Substitutions in a nanobody against a BON domain-containing protein

The target is a BON domain-containing protein from Nitriliruptor sp., or possibly one domain of it.

Target sequence: MTLPKGGRYEFHVTQRLTREAVEAFPGFAVASAPSGTVLLGHVRDDDELRDILSRMQRLRLSILDVHRLPDRPGGDQPGDADARHRSPPSPVR

Starting nanobody (VHH), numbered sequentially along the chain: QVQLQESGGGLVQPGGSLRLSCAASGSDFSSNMLGWYRQPPGKQREWVATITPIDATVYADSVKGRFAISRDNAKNTVYLQMNDLKPEDTAVYYCNAEDPGEESWGQGTQVTVSS

Predicted complex (target, then binder):
Amino acid sequence: MTLPKGGRYEFHVTQRLTREAVEAFPGFAVASAPSGTVLLGHVRDDDELRDILSRMQRLRLSILDVHRLPDRPGGDQPGDADARHRSPPSPVR
Amino acid sequence: QVQLQESGGGLVQPGGSLRLSCAASGSDFSSNMLGWYRQPPGKQREWVATITPIDATVYADSVKGRFAISRDNAKNTVYLQMNDLKPEDTAVYYCNAEDPGEESWGQGTQVTVSS
């Protein structure tokens, strides 16, 4: 498969995830944060993005925020400094 | 069961703005995930925006930065503010409310963006 059309997304939820909840998001990296849990993963397209939101709702996860990260492999340009100077995300957002 | 009614569609010039409203009746939808979809002429319905019960908002790529979803739980209403409209935004816009195992749709409101 060539490069996917979608992008990398961070999902911030207020709950800590049970093992079952983590297993509902295969391929996502899951990390603790002061505000709850951050899930990071690749999302193919808008339809999959919407399906992920619906799955989080069914699991009763309270979604604080959703961010699309800059697309690096398919859109990379020489001298793209954004990733090299990226500050950690603010927990208050 | 929630019943949804869209309003606020119309004809607008490119670069213009419209605000769509979707009023709910029959039950409170403050715990629902609420959304807007659109069906352009001759195309399948596509997702536009979602607002969660705790007010996180998510947008399709084609509308990011131009559209804003919001809600007023006291009025049982969800809104879509559409700015910088383009001809490709022409579609019937539908409101959607989702709870686990249950989904409701409005009848749609036409938005036409034309010179």
């Amino acid at each position: 498969m060539t490069l996917p059309k979608g992008g990398r997304y961070e999902f911030h939820v207020t709950q800590r995830l049970t093992r079952e909840a983590v297993e509902a998001f295969p391929g996502f990296a899951v990390a603790s944060a002061p505000s709850g849990t951050v899930l990071l993963g690749h999302v193919r397209d808008d339809d999959e993005l919407r399906d992920i939101l619906s799955r989080m709702q069914r699991l009763r996860l309270s979604i604080l925020d959703v961010h699309r990260l800059p697309d690096r492999p398919g859109g990379d340009q020489p001298g793209d400094a954004d990733a090299r100077h990226r500050s950690p995300p603010s927990p208050v957002r | 069961q929630v019943q949804l009614q869209e309003s606020g569609g119309g004809l607008v010039q490119p670069g213009g703005s419209l605000r769509l409203s979707c009023a709910a009746s029959g039950s409170d939808f403050s715990s629902n995930m609420l959304g807007w979809y659109r069906q352009p002429p001759g195309k399948q319905r596509e997702w536009v925006a979602t607002i969660t019960p705790i007010d996180a908002t998510v947008y399709a790529d084609s509308v990011k930065g131009r559209f804003a979803i919001s809600r007023d739980n006291a009025k049982n209403t969800v809104y879509l503010q559409m700015n910088d409209l383009k001809p490709e935004d022409t579609a019937v816009y539908y409101c959607n409310a989702e709870d686990p195992g249950e989904e409701s749709w409005g009848q749609g409101t036409q938005v036409t963006v034309s010179s």

All structures and binding outcomes described here are computational predictions, and none has been measured.

Trial 1. The predicted outcome of A56V for engagement of the target is a loss relative to the starting design. A56, in CDR2, rests against target I63 and L64. With valine the binder cannot be placed reliably, so there are no new contacts to explain the loss. The starting design remains the current lead.

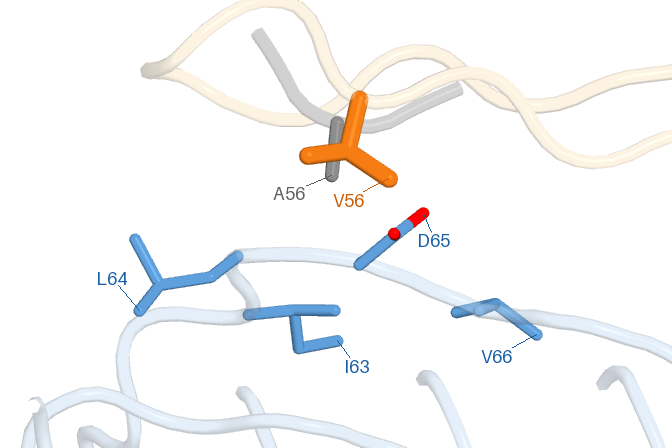
A56V beside target I63, L64, D65 and V66, with the old side chain in gray, the new one in orange and target residues in blue. Here and below, any dashes link polar atoms that lie close in one sampled model; only those that persist from model to model count as bonds in the text.

Trial 2. For S31D, in CDR1, the prediction is essentially no change in binding. Serine and aspartate both only graze target Q57, which suggests that the added charge finds no partner. Elsewhere, binder P100 gains contact with target R60, while binder D61 loses its salt bridge to target R68. The substitution is not kept.

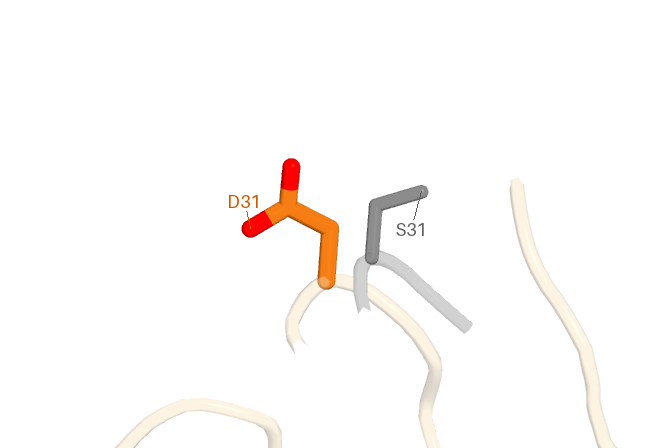
The S31D substitution, with no target residue near enough to be drawn.

Trial 3. With T52D, A56Q and N96Q, the binder is predicted to underperform the current lead. In the lead's CDR2, T52 lies against target I63 and hydrogen-bonds to its backbone, and A56 meets target I63 and L64. N96, in CDR3, only brushes target R50. The variant has no dependable binding mode. Charged or larger polar groups may suit the nonpolar I63 and L64 poorly, but the three substitutions cannot be judged separately.

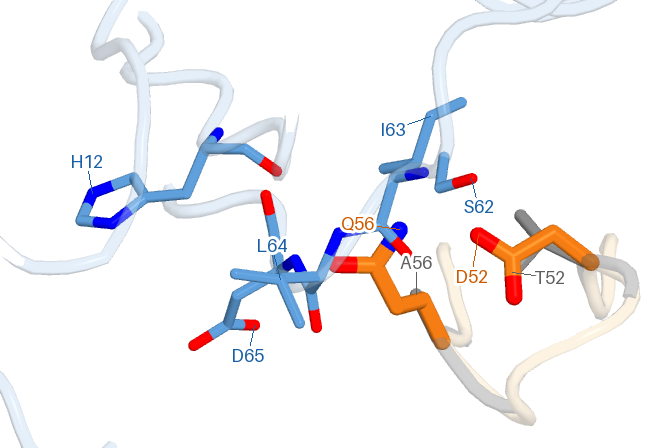
A56Q and T52D, overlaid on the earlier design's pose, with target H12, S62, I63, L64 and D65.

Trial 4. The computed effect of P53L is unfavorable for binding. This CDR2 proline makes only marginal contact with target Q57, yet the leucine variant yields no trustworthy complex. Direct contacts do not explain the result, and proline stays.

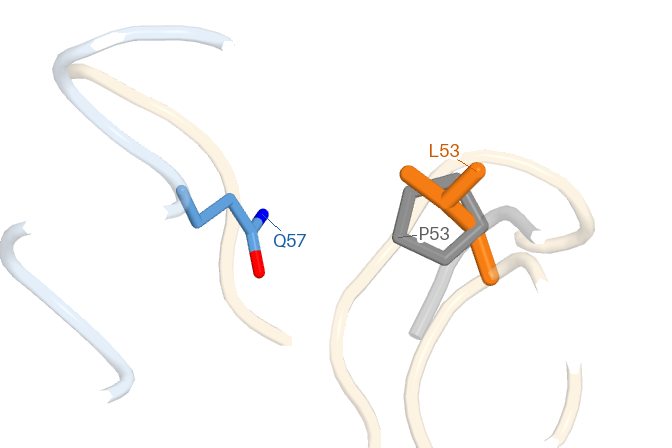
P53L next to target Q57.

Trial 5. The sequence containing M33T is predicted to bind more loosely than the current lead. M33, in CDR1, lies across L53, S54 and Q57 on a target helix, and with threonine the binder's placement becomes uncertain. A short, branched side chain probably cannot cover the surface that the long, flexible methionine reaches.

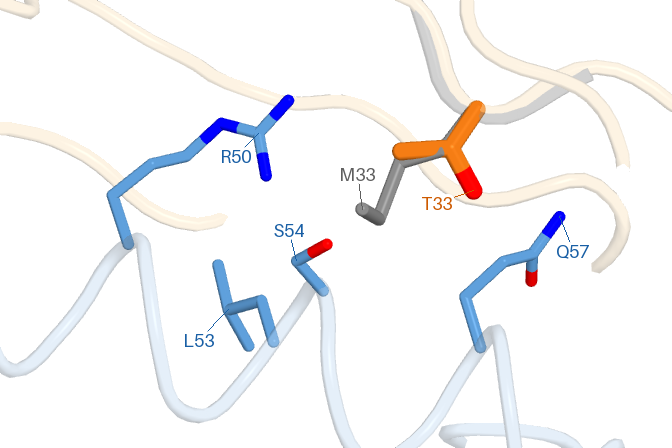
M33T, overlaid on the earlier design's pose, with target R50, L53, S54 and Q57.

Trial 6. The modelled outcome of M33H is a loss of engagement. No reliable arrangement replaces the packing of methionine on target L53, S54 and Q57. Histidine offers more bulk than threonine, but as a rigid, polar ring, so size alone appears insufficient here.

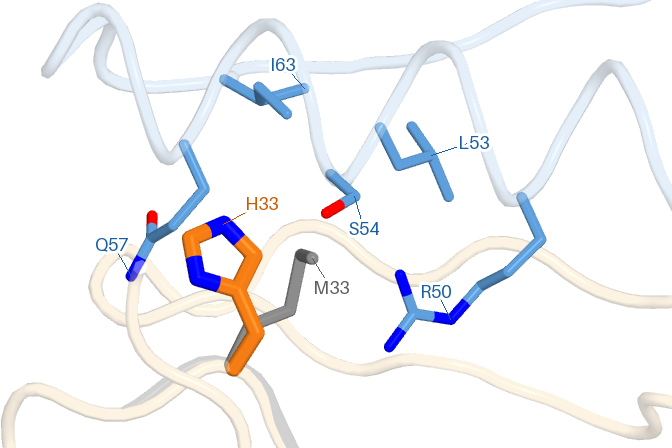
M33H, overlaid on the earlier design's pose, with target R50, L53, S54, Q57 and I63.

Trial 7. For M33S, the prediction is reduced binding. The small, polar serine also leaves the binder without a well-defined position on the target. Taken with threonine and histidine, it suggests that this patch of helix prefers a long, largely nonpolar partner. The starting design is still the current lead.

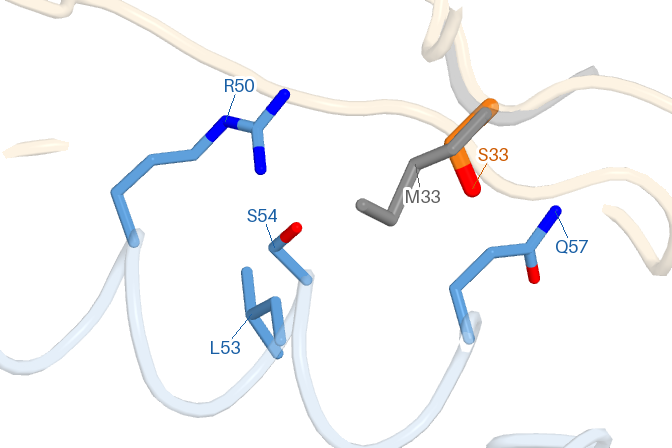
M33S, overlaid on the earlier design's pose, with target R50, L53, S54 and Q57.

Trial 8. With G101D, the binder is predicted to outperform the current lead by a wide margin. G101, in CDR3, has no consistent contact with the target, whereas aspartate forms a salt bridge with R60 in a target loop. The neighboring binder P100 also comes to rest against that arginine. Pairing a carboxylate with the positive side chain plausibly anchors CDR3, and replacing glycine may also make the loop less mobile. G101D is carried forward.

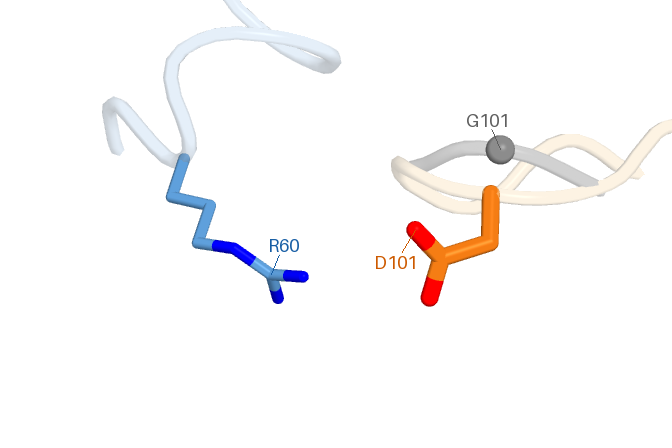
G101D and target R60, with the old binder superimposed on the new pose.

Trial 9. The computed effect of N32L is favorable for binding. Both asparagine and leucine at this CDR1 position merely skim target Q57, and binder P100 loses its packing against that residue, so the contacts do not account for the gain. An influence on the loop that presents binder M33 is possible. The current lead now carries N32L and G101D.

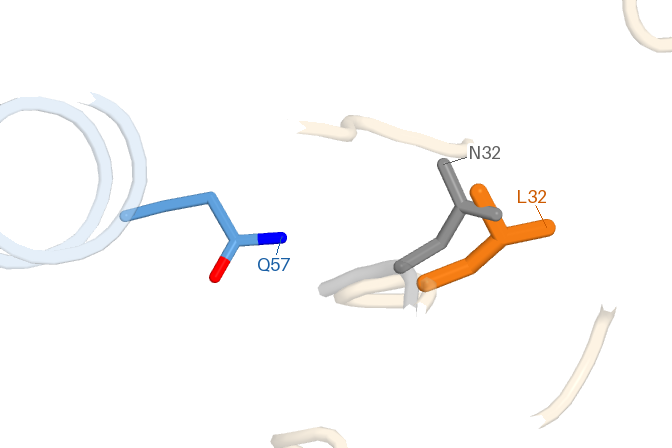
N32L and target Q57, with the old binder superimposed on the new pose.

Trial 10. The sequence containing I54N, A56V and D99S is predicted to bind more tightly than the current lead. In CDR2, I54 packs against target S62, I63 and L64, whereas N54 hydrogen-bonds to the backbone of I63, and binder T52 gives up its own bond to that backbone. V56 extends alanine's contact with target I63 and L64 along the strand to D65 and V66. In CDR3, position 99 only grazes target Q57 before and after, while in CDR1, M33 picks up contact with target S54. Because A56V alone is unfavorable in trial 1, its effect seems to depend on its surroundings, perhaps including position 54. No single substitution can be credited, and all three are carried forward.

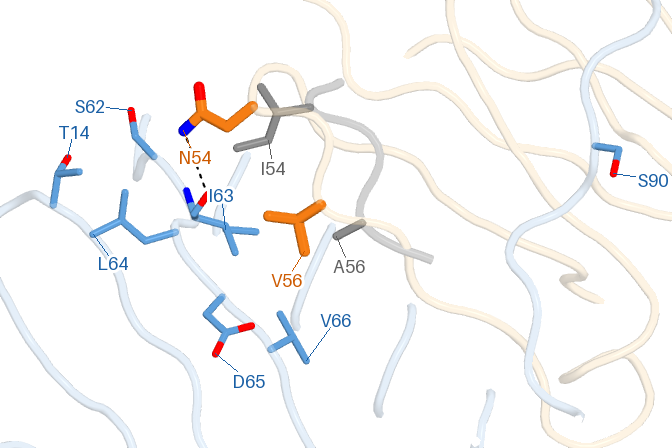
A56V and I54N with target T14, S62, I63, L64, D65, V66 and S90.

Trial 11. The predicted outcome of P53T for engagement is no appreciable change. Threonine, like proline, hardly reaches target Q57. Binder A60 gains contact with target D46, while binder M33 and V56 lose contact with target S54 and I63, respectively. Proline thus appears replaceable in this background, but the current lead retains it.

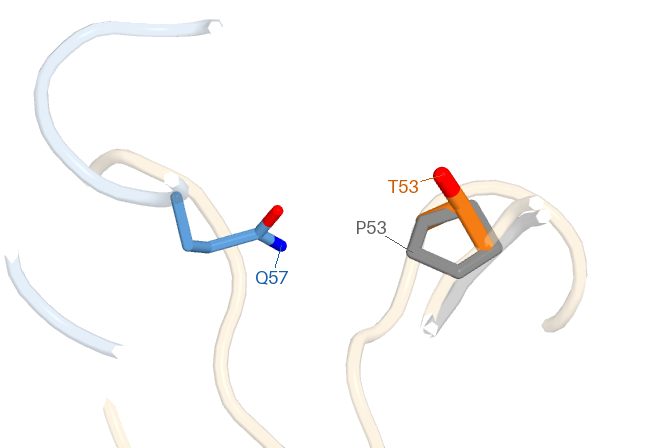
P53T next to target Q57.

Trial 12. For M33G, the prediction is greatly reduced binding. Methionine's packing across target L53, S54 and Q57 shrinks to a glancing contact with Q57. Binder S31 loses a backbone hydrogen bond that it makes to target Q57 in the current lead, and binder V56 parts from target V66. New contacts of binder A60 with target D46 and binder E98 with target Q57 evidently do not compensate. The methionine side chain, which is kept, seems to support the interface beyond its own patch.

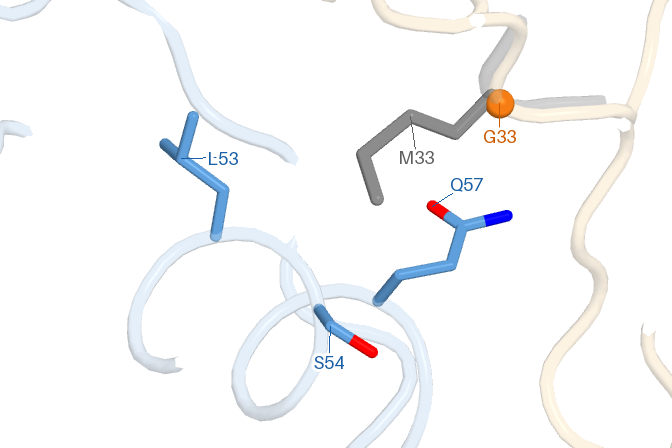
M33G facing target L53, S54 and Q57.

Trial 13. With T50K, the binder is expected to underperform the current lead. T50, in CDR2, sits against target L53, and lysine keeps this contact while also reaching target R50. Binder A60 gains contact with target D46, and binder M33 loses contact with target S54. The longer side chain brings a positive charge beside an arginine, which probably costs more than the extra packing returns. Threonine stays.

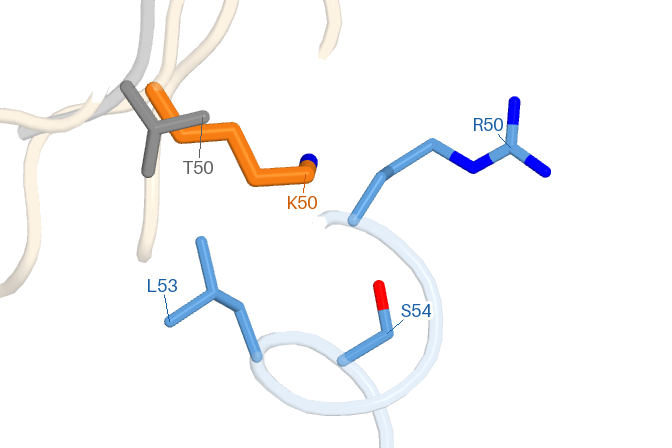
T50K with target R50, L53 and S54.

Trial 14. The computed effect of M33Q, V56W and E98H together is strongly unfavorable for binding. In the current lead, M33 covers the target helix and V56 the target strand. E98, in CDR3, packs against and hydrogen-bonds to target S54, and makes a backbone hydrogen bond with target Q57. No credible complex emerges for the variant. Added polarity at 33, excess bulk at 56 and loss of the acid at 98 could each contribute, and none of the substitutions is kept.

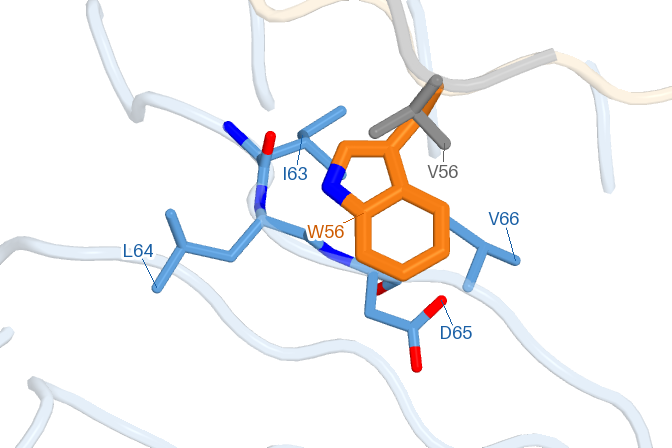
V56W, overlaid on the earlier design's pose, with target I63, L64, D65 and V66.

Trial 15. The sequence containing V58M is predicted to bind far more loosely than the current lead. V58, in CDR2, meets a hydrophobic cluster formed by L49 and L53 of the target helix and V66 of the target strand. Methionine retains the contacts with L53 and V66 but loses L49. Since both side chains are nonpolar, shape is the likely difference, with the compact, branched valine fitting better. Valine is retained.

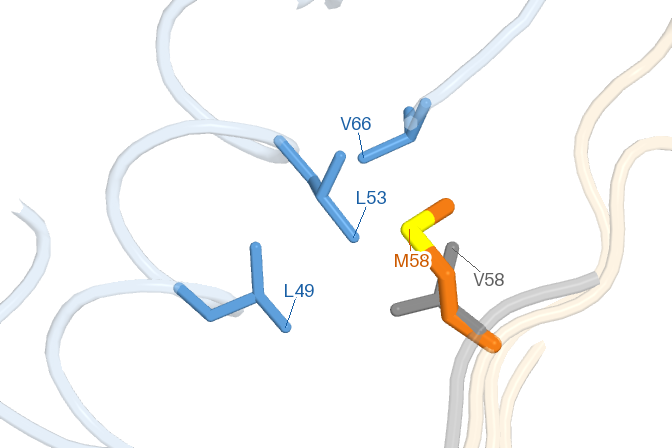
V58M among target L49, L53 and V66.

Trial 16. The modelled outcome of N54L, E98D and P100D is a large loss of engagement. L54 touches target S62 in place of asparagine's hydrogen bond to the target I63 backbone. D98 keeps the hydrogen bonds to target S54 and Q57, loses the packing on S54 and adds salt bridges to target R50 and R58. Binder T50 and N96 also gain hydrogen bonds to target R50. Where P100 lies against target R58 and R60, D100 contacts R60 and forms a salt bridge with it, while binder D101 loses its own. The adjacent aspartates may compete for one arginine, although the cause is not isolated. Despite the new charge pairs, the current lead stands.

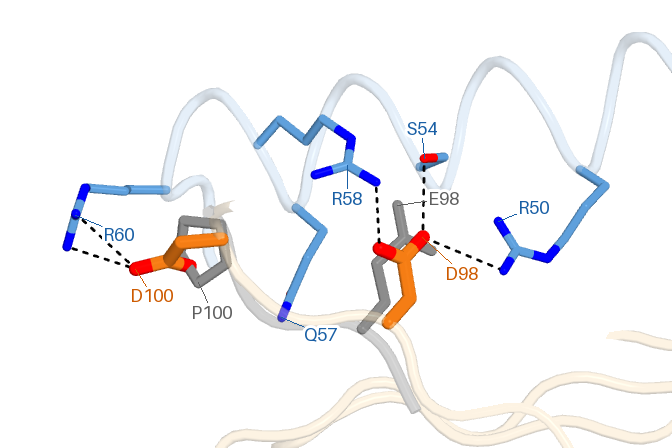
E98D and P100D with target R50, S54, Q57, R58 and R60.

Trial 17. For S31N, N54D and E98D, the prediction is sharply reduced binding. N31 lacks serine's backbone hydrogen bond with target Q57. D54 only skims target S62 and I63, perhaps because aspartate lacks the amide with which asparagine can donate a hydrogen bond to the backbone. D98 keeps the bonds to target S54 and Q57 and forms a salt bridge with target R50, which again gains hydrogen bonds from binder T50 and N96. Binder A60 meets target D46, but binder M33, Y37 and P100 lose their packing on target S54, R50 and R58, respectively. This trial and the previous one both replace N54 and shorten E98, so either change, or their companions, could be responsible. The variant is set aside.

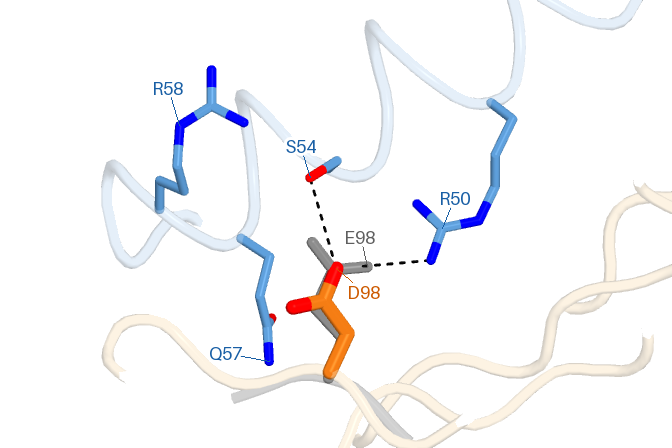
E98D with target R50, S54, Q57 and R58.

The best design overall is that of trial 10, which carries N32L, I54N, A56V, D99S and G101D. It is predicted to bind far better than the starting design, and its interface is modelled with confidence.

Final sequence: QVQLQESGGGLVQPGGSLRLSCAASGSDFSSLMLGWYRQPPGKQREWVATITPNDVTVYADSVKGRFAISRDNAKNTVYLQMNDLKPEDTAVYYCNAESPDEESWGQGTQVTVSS

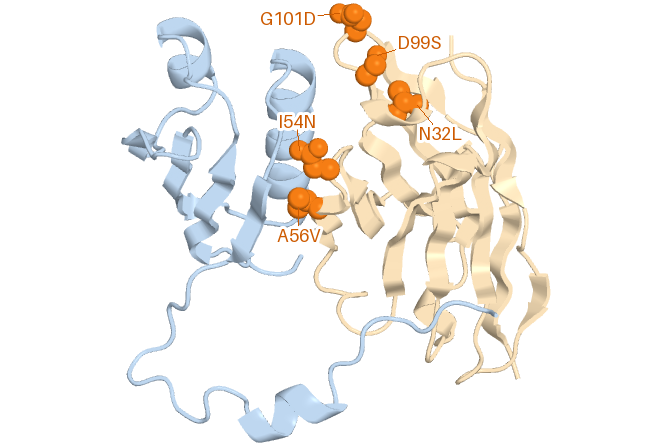
The whole final complex, with the target in pale blue, the binder in pale orange and the side chains that differ from the start as orange spheres.

Against this target, the predictions favor a closely fitted nonpolar center. Binder position 33 does best with methionine across target L53, S54 and Q57, and position 58 with a compact valine against target L49, L53 and V66. Binder T50 and T52 add packing on target L53 and I63, respectively. The framework residues Y37 and W47 both meet target R50, although no trial tests them.

Around this center, the predictions favor specific polar partners. The clearest is an aspartate at binder 101 paired with target R60, with P100 beside it against target R58 and R60. Binder N54 bonding to the target I63 backbone, V56 lying along the target strand and E98 bonding to target S54 are also preferred, though their support comes from combined substitutions. Leucine at binder 32 helps for reasons the contacts do not reveal.

The predictions disfavor small or polar replacements for M33, a lysine at binder 50 beside target R50, and the longer methionine at 58. They also weigh against combinations that gain salt bridges at the expense of existing packing and backbone hydrogen bonds.